Mutational analysis of a nanobody designed against a Thalassotalea protein

The target is a nuclear transport factor 2 family protein from Thalassotalea.

Target sequence: MRVLRSFFIAFTLLTLSLQANAEAEFPPSFQPVIDIFSGLSDGDKDKVKNSVTDDFILLEQGEVWDLEITLSIVKGPIPRTNGFNIISSDIRDDLALYNYWTQSKIGEGDNPSVITWLESVVVVKTDQGWKLQQFHSTKVPPEKVPADLKVIEAR

Starting nanobody, numbered sequentially along the chain: QVQLQESGGGLVQAGGSLRLSCAASGISISESEVAWYRQTPGKQRERIAIIFEDGIIRYVDSVKGRFTISRDDAKNTMYLQMNSLIPEDTAVYYCNLRLFRPLGIEEFWGRGTQVTVSS

Structure prediction before any mutation:
């Protein structure tokens, strides 16, 4: 009886540790950000489309992209990993705001391209889950990237 | 709308030099990764030289010390100086431009220019 309870406690602690690691990485309302980046990495237009609202808008470097333009740049799979560091968030019942760093490693081999962005998003809760409504990104010159920047890779 | 135009290819004797140019229009190269590739018949296109966005330059071993990649952002043009040419350098040479966006990569290719190195 007591030995059986100790065995169940050890098994439960192992499963809680695995669940905690998976859930501790990012809030659920951040998942559309992870999904759009992984969709682009995989060349998966459906994943990109399902990550955003119909009125999705992207702002970058003096350009304004709607969903049609955003989907037009989705190509075949590319060797790209993406990591994130949330600076601040405001999470409400049906709206979330995030400010965060993104760092991507692009290309195979020993010398991938390492690109860093500062990003701001509006995420909204729909009947189909959380989706990106607005995405703003600024590319960060390498010399302005904090030396102590740490990102968490996610797919 | 975005176009890359190579020039400076041709026939050259072994030991000679060529300078390839690649002029870009419809996009600025100043915040892009720039590279040169080459392709011989029956082989895959090989990247031989690159300038990364942070200004780091890399070459494959077969061209290191003989070839120099450079860029002139004011002229929107990239270059490949090719010295001490050997017959194995005979290929079609392509310029390549990559613009990294958070949500994608825009990649552009030139049409290629033939380099033929005679023994």
């Amino acid at each position: 009886m007591r030995v059986l309870r100790s065995f169940f406690i050890a098994f439960t602690l192992l499963t809680l540790s695995l669940q905690a690691n998976a859930e501790a990485e990012f809030p659920p309302s951040f998942q559309p950000v992870i999904d759009i980046f992984s969709g682009l990495s995989d060349g998966d237009k459906d994943k990109v489309k399902n990550s955003v609202t119909d009125d999705f808008i992207l702002l970058e470097q003096g350009e304004v992209w709607d969903l049609e333009i955003t989907l037009s740049i989705v190509k075949g799979p590319i060797p790209r990993t993406n990591g994130f560091n949330i600076i601040s968030s405001d999470i409400r019942d049906d709206l979330a705001l995030y400010n965060y760093w993104t760092q991507s490693k692009i290309g195979e081999g020993d010398n991938p391209s390492v690109i860093t962005w500062l990003e701001s998003v509006v995420v909204v809760k729909t009947d189909q889950g959380w989706k990106l409504q607005q995405f703003h990104s600024t590319k960060v010159p390498p010399e302005k990237v904090p030396a102590d920047l740490k990102v968490i890779e996610a797919r | 709308q975005v176009q890359l135009q190579e020039s400076g290819g041709g026939l050259v004797q072994a030991g000679g030099s060529l300078r390839l140019s690649c002029a870009a229009s419809g996009i600025s190269i100043s915040e892009s990764e720039v590279a040169w590739y080459r392709q011989t018949p029956g082989k895959q296109r090989e990247r031989i030289a690159i300038i990364f966005e942070d200004g780091i330059i890399r070459y494959v071993d077969s061209v290191k010390g003989r070839f120099t990649i450079s860029r002139d952002d004011a002229k929107n043009t990239m270059y490949l100086q090719m010295n001490s040419l050997i017959p194995e350098d005979t290929a079609v040479y392509y310029c390549n431009l990559r613009l990294f966006r958070p949500l994608g990569i825009e990649e552009f290719w030139g049409r290629g220019t033939q380099v033929t190195v005679s023994s």

All structures and effects on binding described here are computed rather than measured.

1. For E53W with L99K, predicted binding is higher than for the starting nanobody. In CDR2, tryptophan gives up a salt bridge to target K139 but lies against target I115, K139 and P142, a surface that plausibly suits a broad ring. K99, in CDR3, makes no lasting contact. This variant becomes the parent sequence.

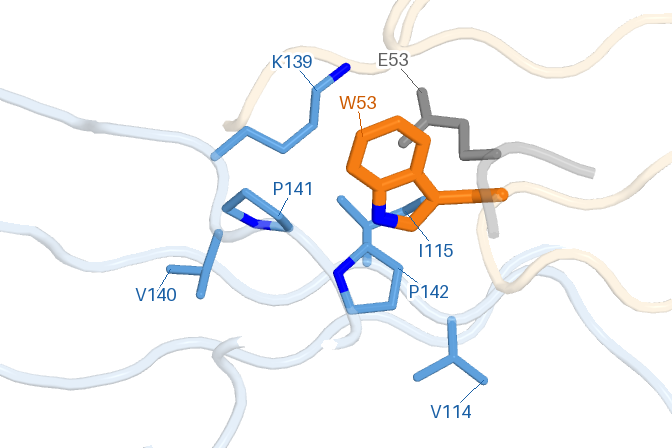
E53W beside target I115, K139 and P142, with the old side chain gray, the new one orange and target residues blue. Each close-up shows one of several predicted models, with close polar atoms joined by dashes; the description keeps to bonds found in a majority of the models.

2. The CDR3 mutations K99N, R101Y and P102A are evaluated together, and the prediction is favorable. N99 forms hydrogen bonds to target Q61 and K139. Y101 exchanges salt bridges with target E60 and E63 for a hydrogen bond to E63 and contact with Q61. Unlike proline, A102 has a backbone NH, which probably explains its new hydrogen bond to target E60. All three are carried forward.

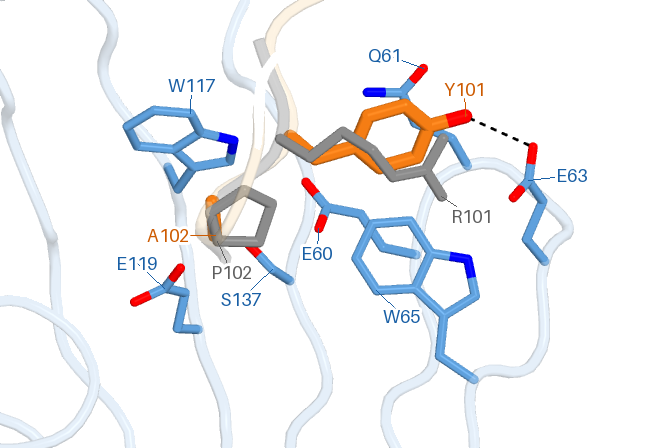
P102A and R101Y near target E60, Q61, E63 and W117.

3. According to the prediction, the W53N/F100Y/Y101A/A102I variant binds far worse than the parent sequence. N53 retains only target I115, and A101 loses the hydrogen bond to target E63. Y100 gains a hydrogen bond to target S113, while the bulkier I102 loses its backbone bond to target R80. Removing both the 53 and 101 rings may outweigh the added contacts.

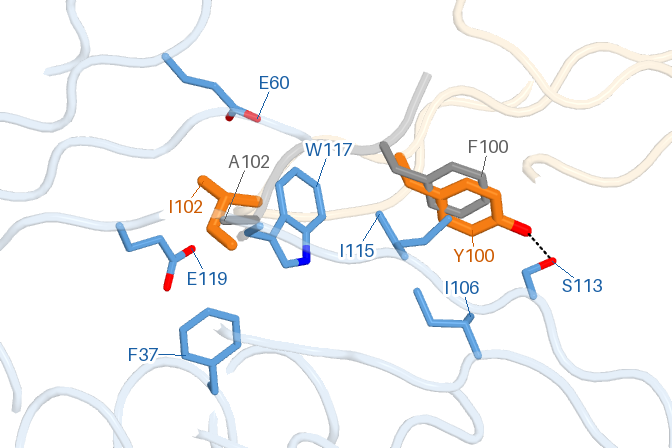
A102I and F100Y near target F37, E60, S113 and W117.

4. The expected effect of F52Y, F100L and L103G on binding is strongly unfavorable. Y52 adds a hydrogen bond to the target's N111 backbone, but L100 no longer reaches target I106 or S113. Glycine at 103 vacates the hydrophobic pocket of target I36, F37, L40 and L58, and this loss of buried surface is a likely cause.

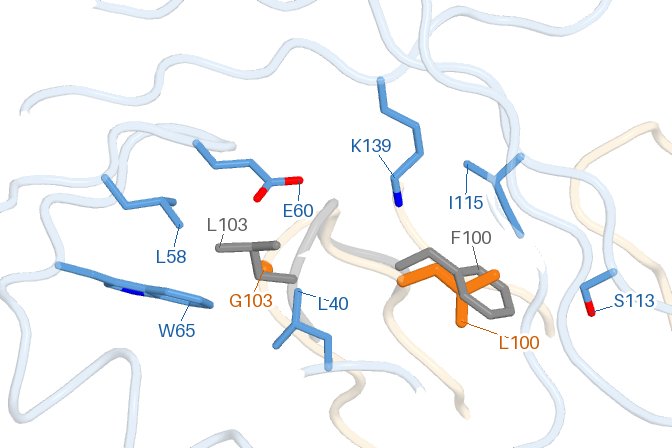
F100L and L103G near target L40, L58, S113 and I115.

5. For E33D with W53M, modelled binding is lower. D33, in CDR1, still forms a hydrogen bond to target S113, and M53 meets the same target residues as tryptophan. The contacts therefore do not explain the decline.

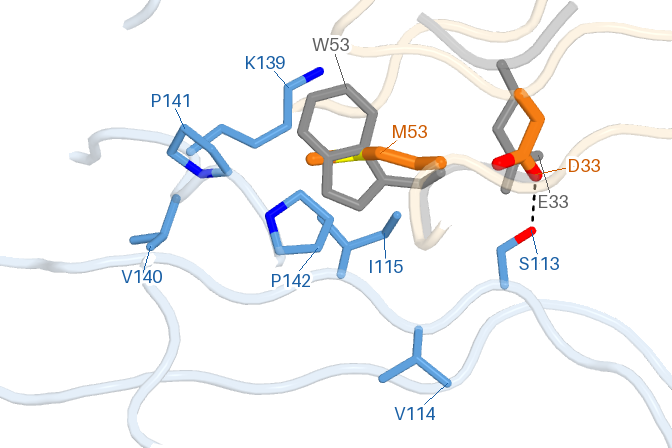
W53M and E33D near target S113, I115, K139 and P142.

6. When D54M and A102F are evaluated, the prediction is strongly unfavorable. M54 rests on target P142. F102 reaches target I36, L40 and L58, which binder L103 already contacts; L103 shifts toward target T70 and I73, and binder Y101 loses its hydrogen bond to target E63. The ring appears to crowd its neighbors.

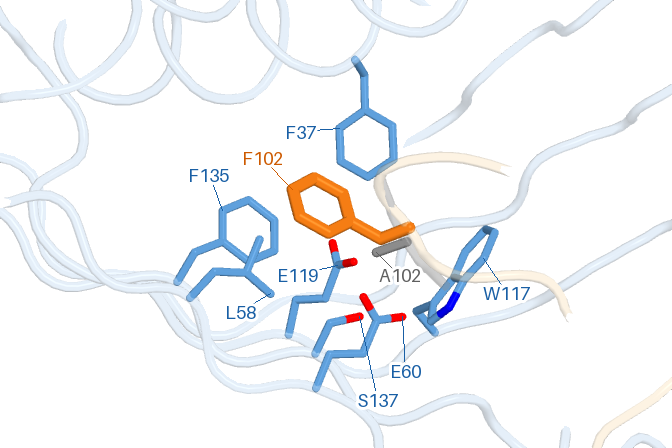
A102F among target F37, L58, W117 and F135.

7. The E31K/F52L variant is predicted to bind about as well as the parent sequence, which is retained. Position 31 bonds to target K139 through its backbone, which may be why charge reversal is tolerated. L52 only grazes target N111, suggesting that the phenylalanine's contact there contributes little.

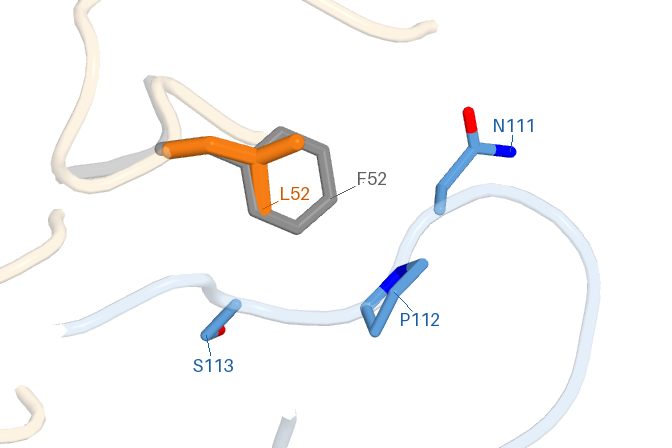
F52L beside target N111, P112 and S113.

8. The computed effect of D54A, R98K, Y101V and L103Q is strongly unfavorable. The variant cannot be placed reliably on the target, so its contacts are unknown. Valine lacks the hydroxyl that Y101 offers target E63, and a polar glutamine would be expected to suit the L103 pocket poorly.

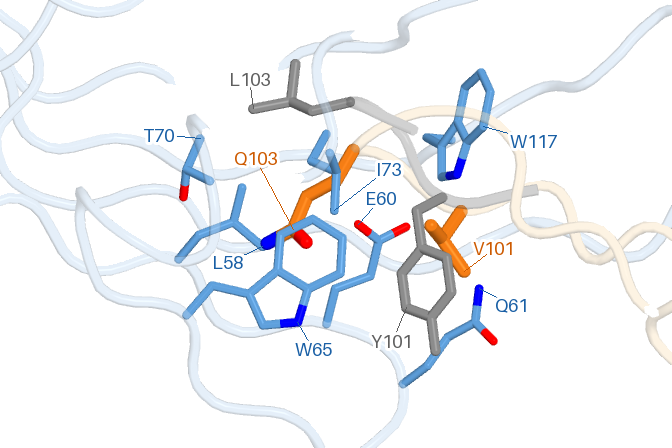
L103Q and Y101V laid onto the parent's pose, near target L58, E60, Q61 and W65.

9. For E33L, W53L, F100G and L103Y, predicted binding is much lower. The nanobody adopts another pose, with L33 and L53 against target I73 and Y103 against target W117. Removing two aromatic side chains while enlarging residue 103 may make the original arrangement untenable.

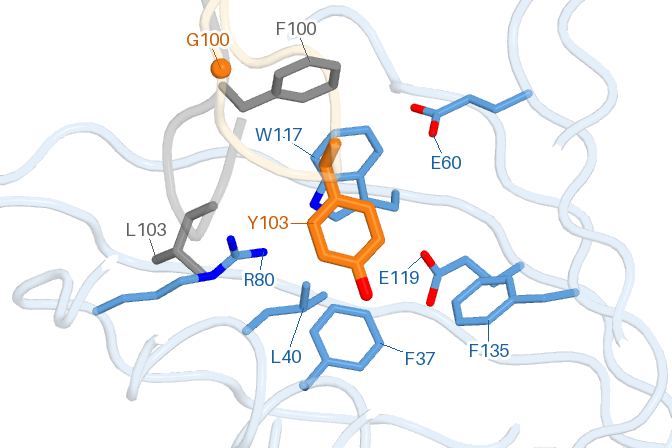
L103Y and F100G, with the old binder laid onto the new pose, near target F37, R80 and W117.

10. E33R, N99H, F100V and L103S are evaluated together, and the prediction is strongly unfavorable. No dependable placement emerges. The mutations replace hydrogen-bonding partners of target S113, Q61 and K139 and shrink two hydrophobic side chains, but their effects cannot be separated.

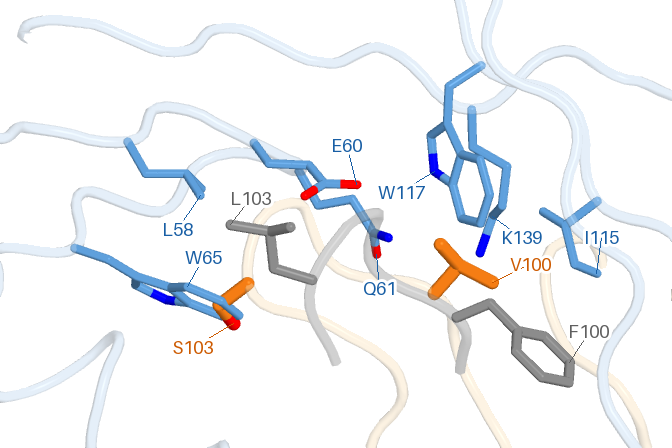
L103S and F100V laid onto the parent's pose, near target L58, W65 and I115.

11. According to the prediction, the R58P/R98Y variant binds worse than the parent sequence. The arginines had formed hydrogen bonds to target N111 and S113, respectively, and neither replacement holds any contact. Proline may also distort the strand at the end of CDR2.

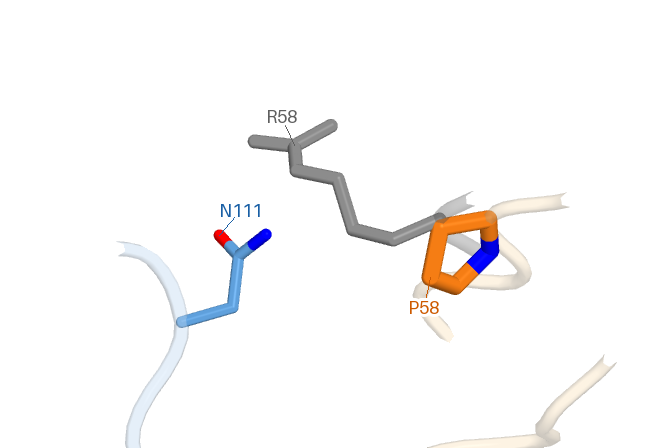
R58P beside target N111.

12. The expected effect of S28L, V34I, R98V and G104K is favorable. Where glycine only brushed the target, K104 forms a salt bridge with target E63 and lays its aliphatic stem against target W65 and I73. It is the likeliest contributor, since the other three new residues make no stable contact, although no variant isolates it. R98's hydrogen bond to target S113 appears dispensable, which casts suspicion on R58P in the preceding variant. All four mutations enter the parent sequence.

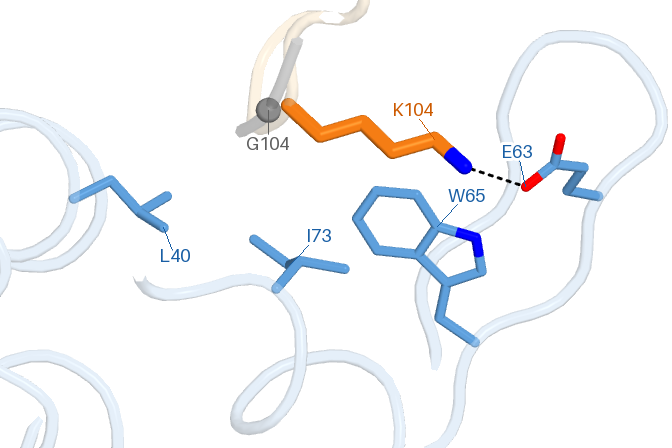
G104K near target L40, E63, W65 and I73.

13. For Y101K with L103V, modelled binding is lower. K101 forms a salt bridge with target E63 while binder K104 loses its own, suggesting competition for the carboxylate. The shorter V103 no longer reaches target I36 or F37.

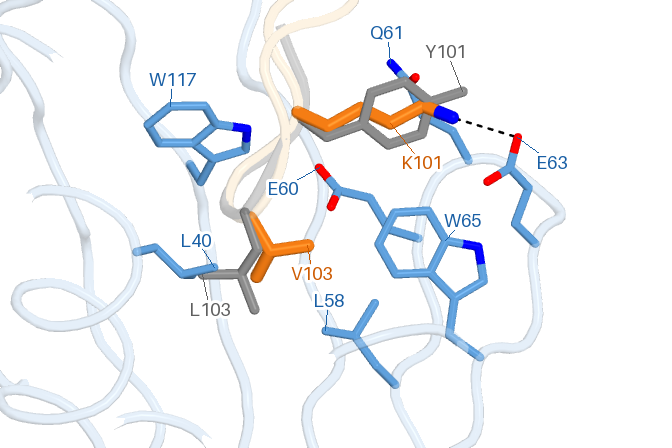
L103V and Y101K near target L40, L58, E60 and E63.

14. When F52R, W53E, Y101R and A102P are evaluated, the prediction is strongly unfavorable. R52 adds a hydrogen bond to the target's P112 backbone, and the other mutations restore starting residues. Salt bridges to target K139, E60 and E63 return, but E53 misses target P142, P102 loses the backbone bond to E60, and binder K104 loses its bridge. Charge pairing seems a poor substitute for the parent's fit.

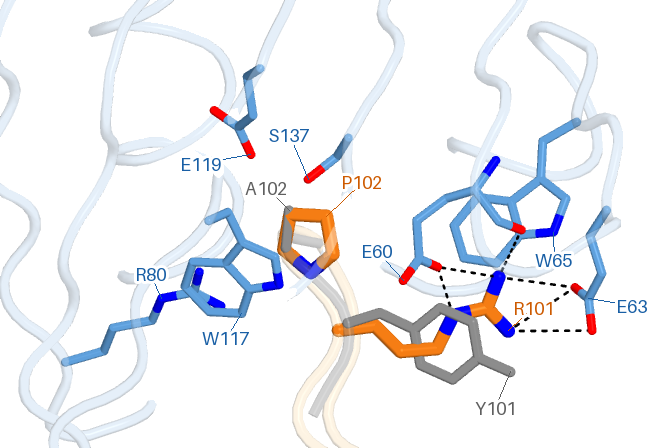
A102P and Y101R near target E60, E63, R80 and W117.

15. The E33D/F100L variant is predicted to bind far worse than the parent sequence. The shorter D33 loses its hydrogen bond to target S113. L100 loses contact with S113 and its backbone bond to target Q61, while binder I105 leaves target I106. Each mutation also occurs in an earlier unfavorable variant, so either may contribute.

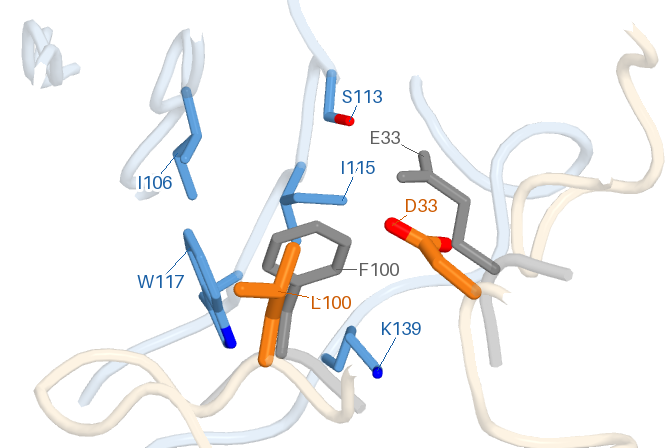
F100L and E33D near target I106, S113, I115 and K139.

The best design overall is variant 12, which has a confidently modelled interface and is predicted to bind far better than the starting nanobody. It carries S28L, V34I, E53W, R98V, L99N, R101Y, P102A and G104K.

Final sequence: QVQLQESGGGLVQAGGSLRLSCAASGILISESEIAWYRQTPGKQRERIAIIFWDGIIRYVDSVKGRFTISRDDAKNTMYLQMNSLIPEDTAVYYCNLVNFYALKIEEFWGRGTQVTVSS

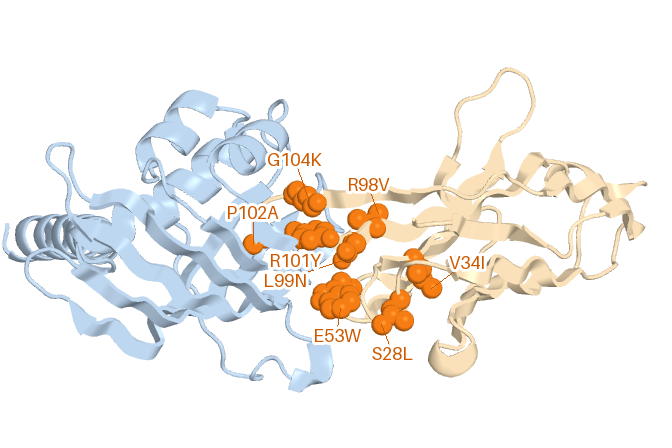
The final complex, with the target pale blue, the binder pale orange and side chains that differ from the start as orange spheres.

The predictions favor an interface carried by CDR3, although mutations were always tested in combination. They favor leucine at 103 in the pocket of target I36, F37, L40 and L58, and phenylalanine at 100 against target I106, S113 and I115. Position 102 appears to need a small residue whose backbone can bond to target E60 and R80. Around these, the preferred side chains are asparagine at 99 for target Q61 and K139, tyrosine at 101 and lysine at 104 for target E63, and glutamate at 33 for target S113. In CDR2, tryptophan at 53 covers target I115, K139 and P142, whereas positions 31 and 52 seem more tolerant.

The predictions argue against smaller or polar residues at 103, replacing F100, bulk or proline at 102, proline at 58, and trading the rings at 53 and 101 for salt bridges.